# Designing a minibinder against nitrite reductase

An arginine on a helix of nitrite reductase from Pseudobdellovibrionaceae marked this site, where it faced both a glutamate and another arginine on the starting minibinder. Beside that helix, the binder laid one of its strands along a target strand and paired with it through backbone hydrogen bonds. All structures and binding effects described here were computed, and none was measured.

Target sequence: MADEKITNSIHRAELKGRDLIEVDLASSPPRLKVIGCADLLALVRAIQTQHGVQPGQWPLPKGTSHSELLVKELILRVQGKWKFPYEHLELCHCRRVETEVVDQAIIAGAHRPEEVSRQTSASTACGTCRPDVEKIIQFRLGSS

Starting binder: SSVDLLDADGNVLIRVYRDKDGEYEVEFLATNSDTKFSFDSSSIREEEVGGETLYVISSENDDGNTVEATYDEDGNLVLLLAFPQ

A model of the two together, with the target as the first chain:
Amino acid sequence: MADEKITNSIHRAELKGRDLIEVDLASSPPRLKVIGCADLLALVRAIQTQHGVQPGQWPLPKGTSHSELLVKELILRVQGKWKFPYEHLELCHCRRVETEVVDQAIIAGAHRPEEVSRQTSASTACGTCRPDVEKIIQFRLGSS
Amino acid sequence: SSVDLLDADGNVLIRVYRDKDGEYEVEFLATNSDTKFSFDSSSIREEEVGGETLYVISSENDDGNTVEATYDEDGNLVLLLAFPQ
């Protein structure tokens, strides 16, 4: 049924409380909404101008700024290629740190495990989640 | 605070605001097909994208918040950019 595709037509990537990029693919052409800082707005404007109005056809940004990471996520989600490397809600059990909190810190600039620990408290007790933190960092920053 | 995009008659077409939980919301407040969109030529910018012409309009409120809306030649909204403060 077309109804399931319509309900899955919205894709978004966000840095909560700061930046949001969202696309509604049910429209033709797709409708993009961007709310955030000037860097994110400029990036989306430039990419659309150079590469068209279909986010699934955009080249992946190669940098690691928060804006580039969000646009990269949006593109991959639209292409159906987004495969986040850790699926449990809670990443650090000793400190009760959720995966999303760690990922948001990485998007915001915590690109080394020590910075993630300082901002989130992840891996500051038993340290067993350090490899998963590193995996998420590599996922966000690698090959981009 | 909120940022509004208006038509030539002063009706709000698009409103961008932050809700009580801090999430950004965008409201489309008028029908896109029933209202001719009148532009001040000084506020209209053209973009060439893949052989298509897109029309960009923008608005800024007194607090410095900005909204920019991009439309295709058929009047469809393709991009909304908002910079809240």

Each design was built on the baseline, the best binder up to that point, and compared with it.

## The pairing strand and its surroundings

Design 1 made the binder change L79G, which was predicted to diminish binding. L79 had projected from the pairing strand onto target L32 and Q48, and with glycine the model could not place the binder reliably. Glycine offers no side chain and makes a strand more flexible, so both packing and backbone order may have suffered.

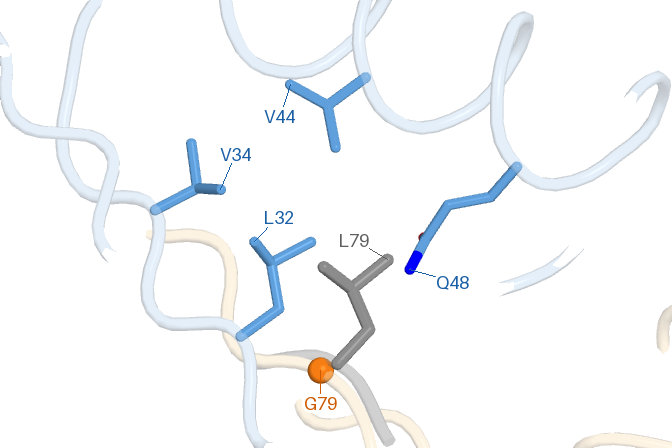
L79G near target L32, V34, V44 and Q48, with the old side chain in gray, the new one in orange and the target in blue. Here and below, any dashes link polar atoms that lie close in one sampled model; only those that persist from model to model count as bonds in the text.

Design 2 combined L79W with P84W and was less likely to bind, by the model. Leucine had rested on target L32 and Q48 and proline on target I35, but the variant had no dependable pose. Tryptophan may have been too bulky, though neither position could be singled out.

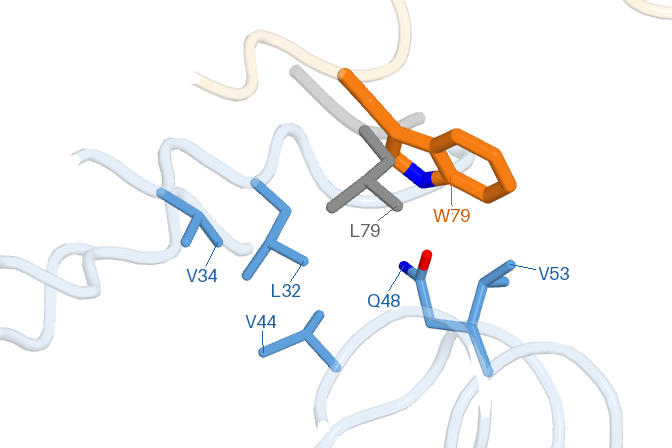
L79W beside target L32, V34, V44, Q48 and V53.

The change in design 3, L80I, was predicted to be tolerated, with no gain. Isoleucine kept the backbone hydrogen bonds to target L32 and V34. Those bonds do not involve the side chain, which probably left room for another hydrophobic residue suited to strands.

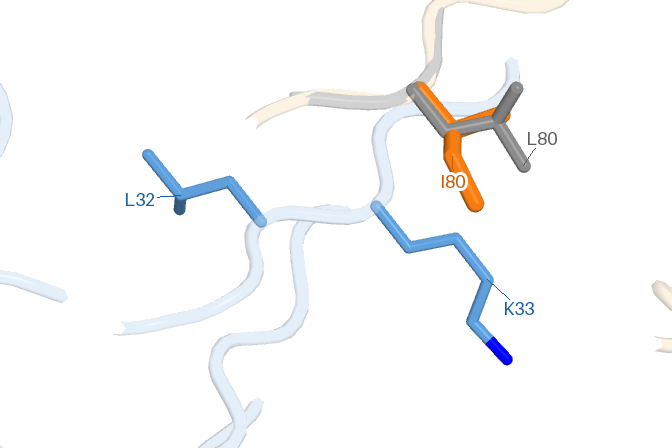
L80I next to target L32 and K33.

For I44T and S58T in design 4, the predicted effect was neutral. Neither position touched the target consistently, before or after. Binder F83 picked up a contact with target G36, but the baseline stayed.

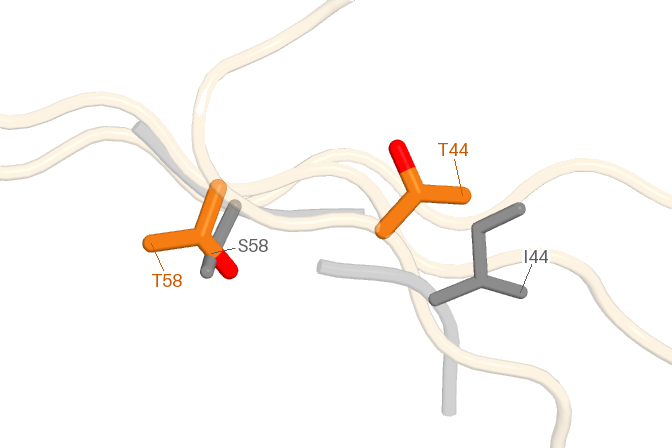
I44T and S58T, with no target residue near enough to be drawn.

Design 5 paired L79D with F83M, and the predicted effect was negative. The leucine had lain against target L32 and Q48 and the phenylalanine against target C37, whereas the variant's placement was uncertain. Burying a carboxylate beside a leucine is costly, which made aspartate a plausible cause, although methionine was not tested alone.

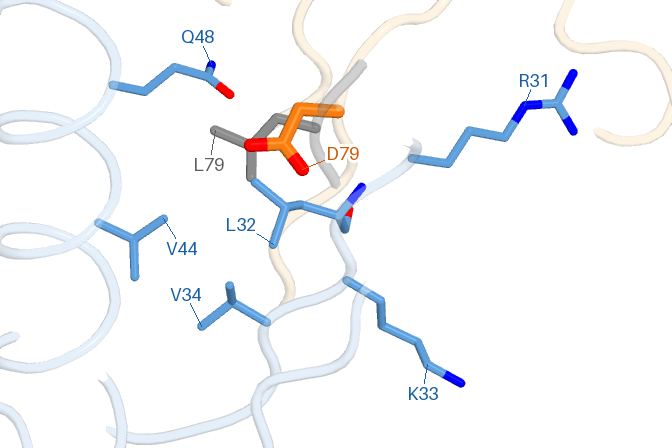
L79D, laid onto the earlier design's pose, among target R31, L32, K33, V34, V44 and Q48.

V49S and L81F, together in design 6, were predicted to be damaging. Binder V49 had covered target Q48, T49 and G52, while L81 had nestled among target V34, L41 and R45. No reliable complex emerged. Serine may have given up useful nonpolar surface, or the rigid ring may have fitted poorly.

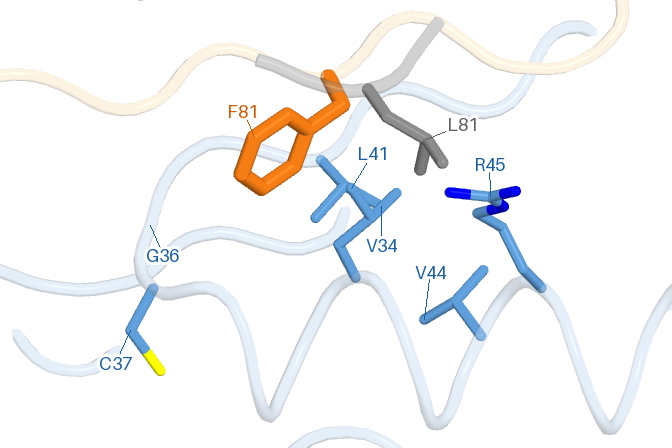
L81F near target V34, G36, C37, L41, V44 and R45.

Design 7, with E47V and L79G, was less likely to bind, by the model. Binder E47 had only grazed target T49, and the variant could not be positioned with confidence. Removing the leucine from target L32 and Q48 had been enough for such a result in design 1, and valine did not make up for it.

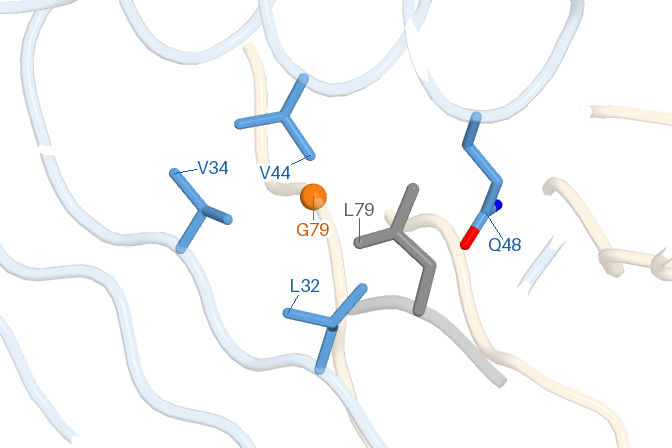
L79G, laid onto the earlier design's pose, facing target L32, V34, V44 and Q48.

## The loop by target H51 and the helix-facing leucines

Design 8 introduced S33E and G50Q, which were predicted to boost binding. Position 33, in a binder helix, stayed clear of the target. At loop position 50, glycine had made no lasting contact, but glutamine hydrogen-bonded to the backbone of target H51 and lay against H51 and G52. Its reach and polar amide made it the likelier contributor, though the changes were not separated. Both entered the baseline.

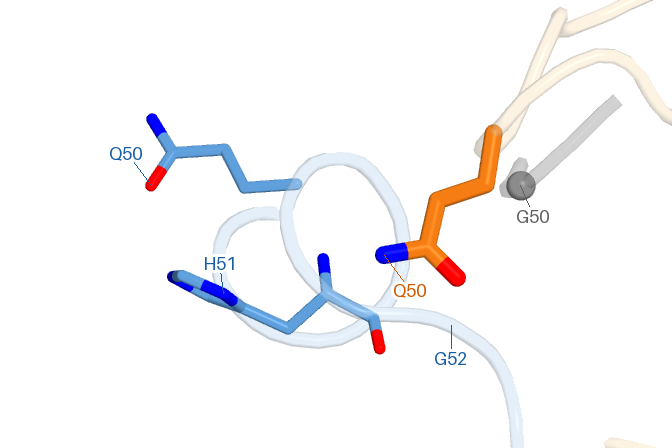
G50Q on the binder beside the target's Q50, H51 and G52.

In design 9, L79H alone was predicted to diminish binding sharply. Leucine's fit against target L32 and Q48 gave way to an unresolved pose. With smaller, larger, charged and now polar replacements all faring worse in the model, this spot appeared to need both the shape and the nonpolar character of leucine.

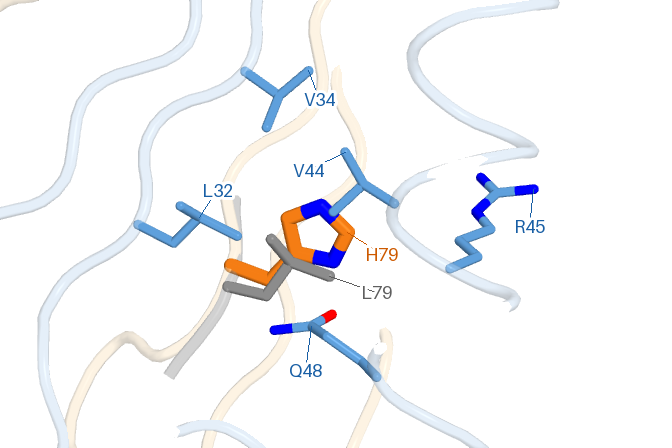
L79H among target L32, V34, V44, R45 and Q48.

The predicted effect of D34E and E52Q in design 10 was positive. Binder position 34 remained out of contact, and position 52 went from no regular contact to brushing target V53. A neutral amide may sit more easily than a charge near valine, but so faint a contact did not explain the gain. Both changes were carried forward.

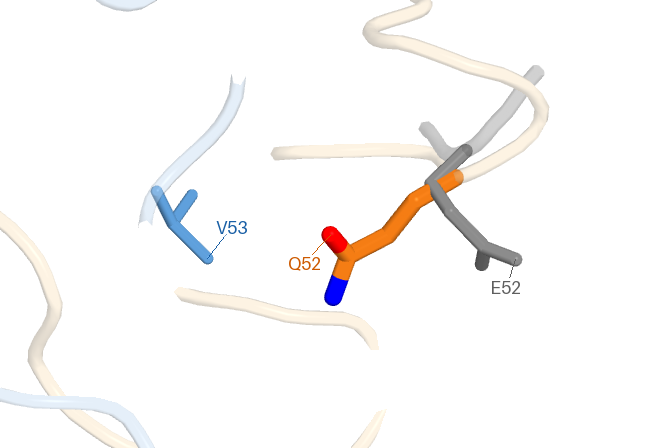
E52Q near target V53.

L81I, the only change in design 11, was predicted to be highly damaging. L81 had fitted against target V34, L41 and R45, and its isomer left the model without a trustworthy pose. Isoleucine is similarly hydrophobic but branches closer to the backbone, so shape seemed decisive, as it may have been with phenylalanine. The same swap had been tolerated at position 80, whose side chain points to the strand's other face.

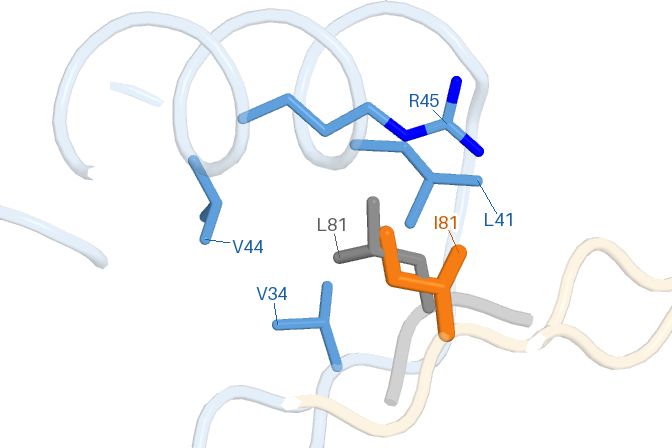
L81I facing target V34, L41, V44 and R45.

## The ends of the pairing strand

Design 12 carried P84L and was far more likely to bind, by the model. Proline had touched target I35, yet leucine made no persistent contact. Instead, binder Y24 gained a hydrogen bond to the backbone of target R18 and packed against target L20. Binder Q50 settled against target G52 rather than H51, while binder V49 and F83 lost their packing on target T49 and C37. Removing proline's backbone constraint may have let the binder seat differently. This became the baseline.

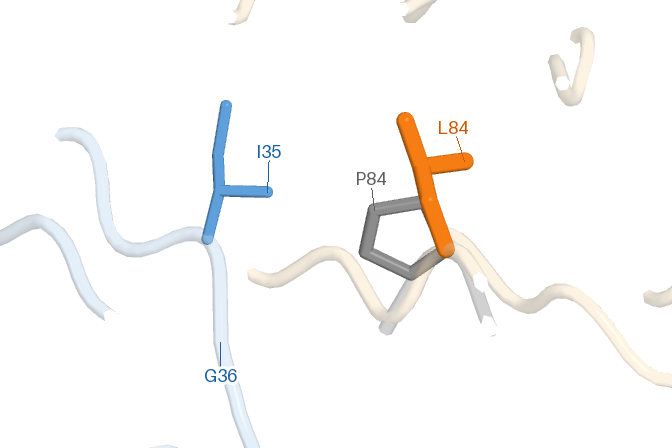
P84L beside target I35 and G36.

Design 13 joined L77P to V78Y, with a strongly negative predicted effect. Proline still touched target R31 and added a backbone hydrogen bond to it. Tyrosine kept valine's contacts with target P29 and V53 and its pairing with L32. Farther away, binder Q50 lost its bond to target H51 and binder V49 left target G52, while binder V16 and R18 gained contacts with target I35 and G17. The stiffer backbone or the larger ring may have shifted the binder.

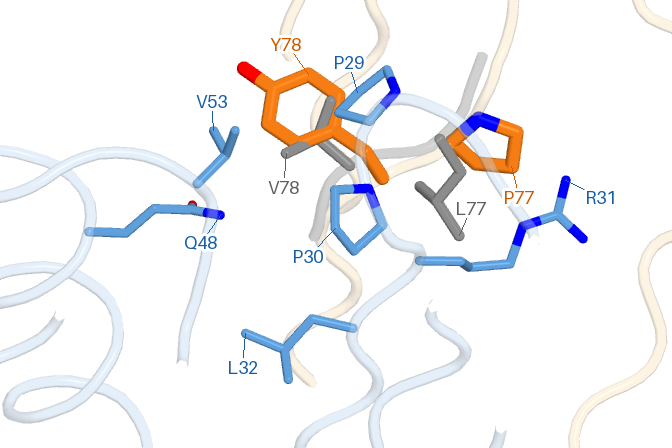
V78Y and L77P near target P29, P30, R31, L32, Q48 and V53.

V26L and F83Y in design 14 were predicted to be very damaging. Leucine preserved valine's contact with target K33, and tyrosine packed against target C37, which phenylalanine had only skimmed. Binder R18 and V49 gained contacts too, but binder F28 came off target R31 and binder V78 off target P29. The extra bulk may have disturbed that end of the interface, though the responsible change was unclear.

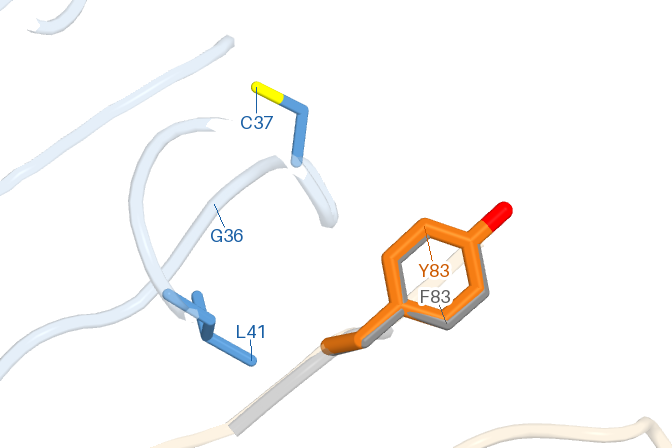
F83Y next to target G36, C37 and L41.

## The rim and the surface around target I35

Design 15 made E47M and Q52W, which were predicted to be tolerated. Methionine packed against target T49 and tryptophan against target P29 and V53, where their predecessors had made only glancing contact. Binder R45 also no longer sat close to the like charge of target R45. These apparent benefits brought no predicted gain, for reasons the contacts did not reveal, and the baseline was kept.

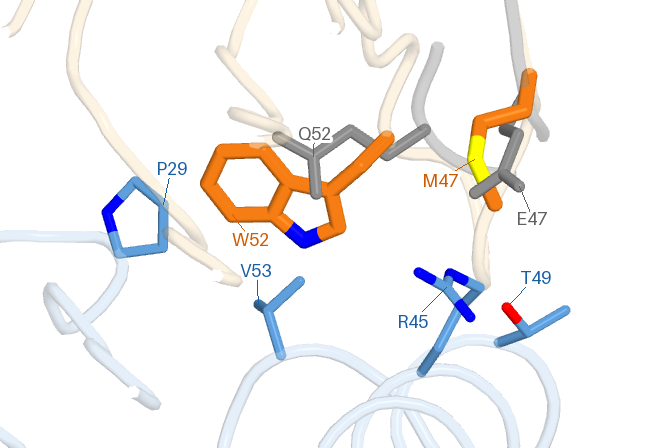
Q52W and E47M near target P29, R45, T49 and V53.

With A82E, design 16 was much less likely to bind, by the model. Glutamate retained alanine's backbone bonds to target V34 and G36 and its contact with I35. However, binder Y24 lost its hold on target R18, L20 and I35, and new contacts from binder L84 and V49 did not compensate. A long, charged side chain on this nonpolar surface probably displaced the tyrosine.

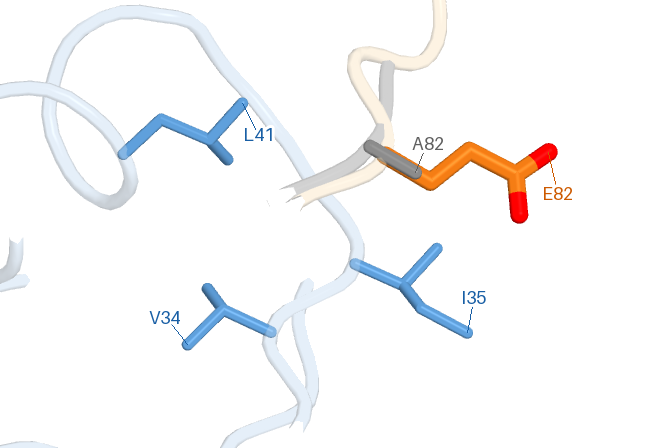
A82E beside target V34, I35 and L41.

For R18L and Q50V in design 17, the predicted effect was about nil. Binder position 18 lost a marginal contact with target G17. Valine gave up glutamine's hydrogen bond to target H51 but packed against H51 and G52. Binder V49 also regained target T49, and the two R45 side chains moved apart. Packing may have substituted for the bond, and neither change was kept.

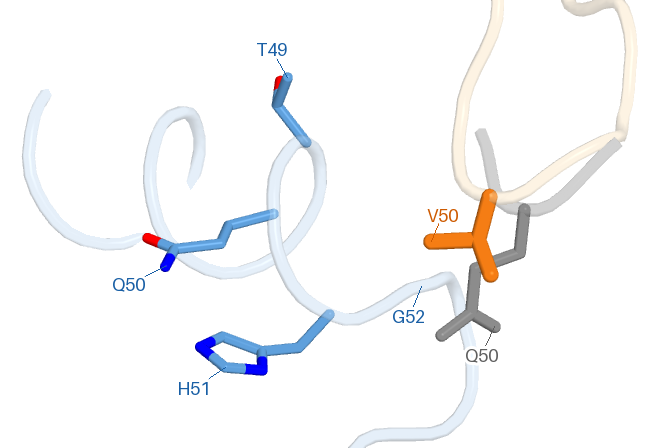
Q50V on the binder near the target's T49, Q50, H51 and G52.

## What the predictions favored at this site

The best binder was design 12, which carried S33E, D34E, G50Q, E52Q and P84L. It had a confidently modelled interface and was predicted to be far more likely to bind than the starting design.

Final binder: SSVDLLDADGNVLIRVYRDKDGEYEVEFLATNEETKFSFDSSSIREEEVQGQTLYVISSENDDGNTVEATYDEDGNLVLLLAFLQ

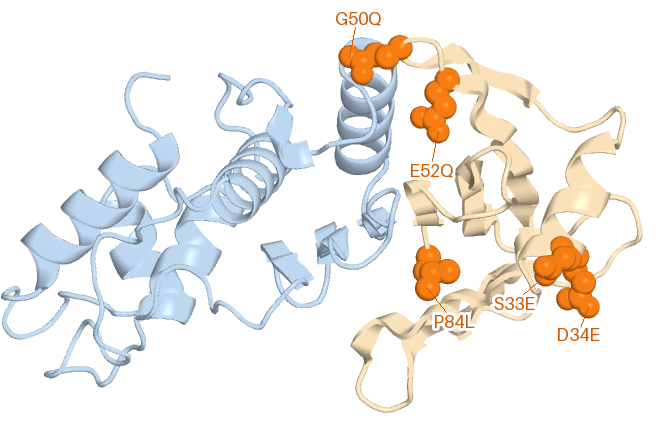
The final complex, with the target in pale blue, the binder in pale orange and side chains that differ from the start as orange spheres.

The predictions favored a binder strand, residues 78 to 82, paired with target L32, V34 and G36. Its most shape-sensitive positions appeared to be L79, against target L32 and Q48, and L81, against target V34, L41, V44 and R45. Position 80 accepted leucine or isoleucine. At position 82, small, nonpolar alanine was preferred to glutamate, apparently leaving room for binder Y24 on target I35 and L20. Leucine was preferred to proline at position 84.

At the rim, glutamine or valine served at binder position 50, beside target H51 and G52, and added bulk at 47 and 52 earned nothing. Binder E68 formed a salt bridge with target R45, but its importance went untested. The predictions argued against glycine or histidine at 79, isoleucine at 81 and glutamate at 82. On weaker evidence from paired changes, they also discouraged tryptophan or aspartate at 79, phenylalanine at 81, proline at 77 with tyrosine at 78, and larger side chains at 26 and 83.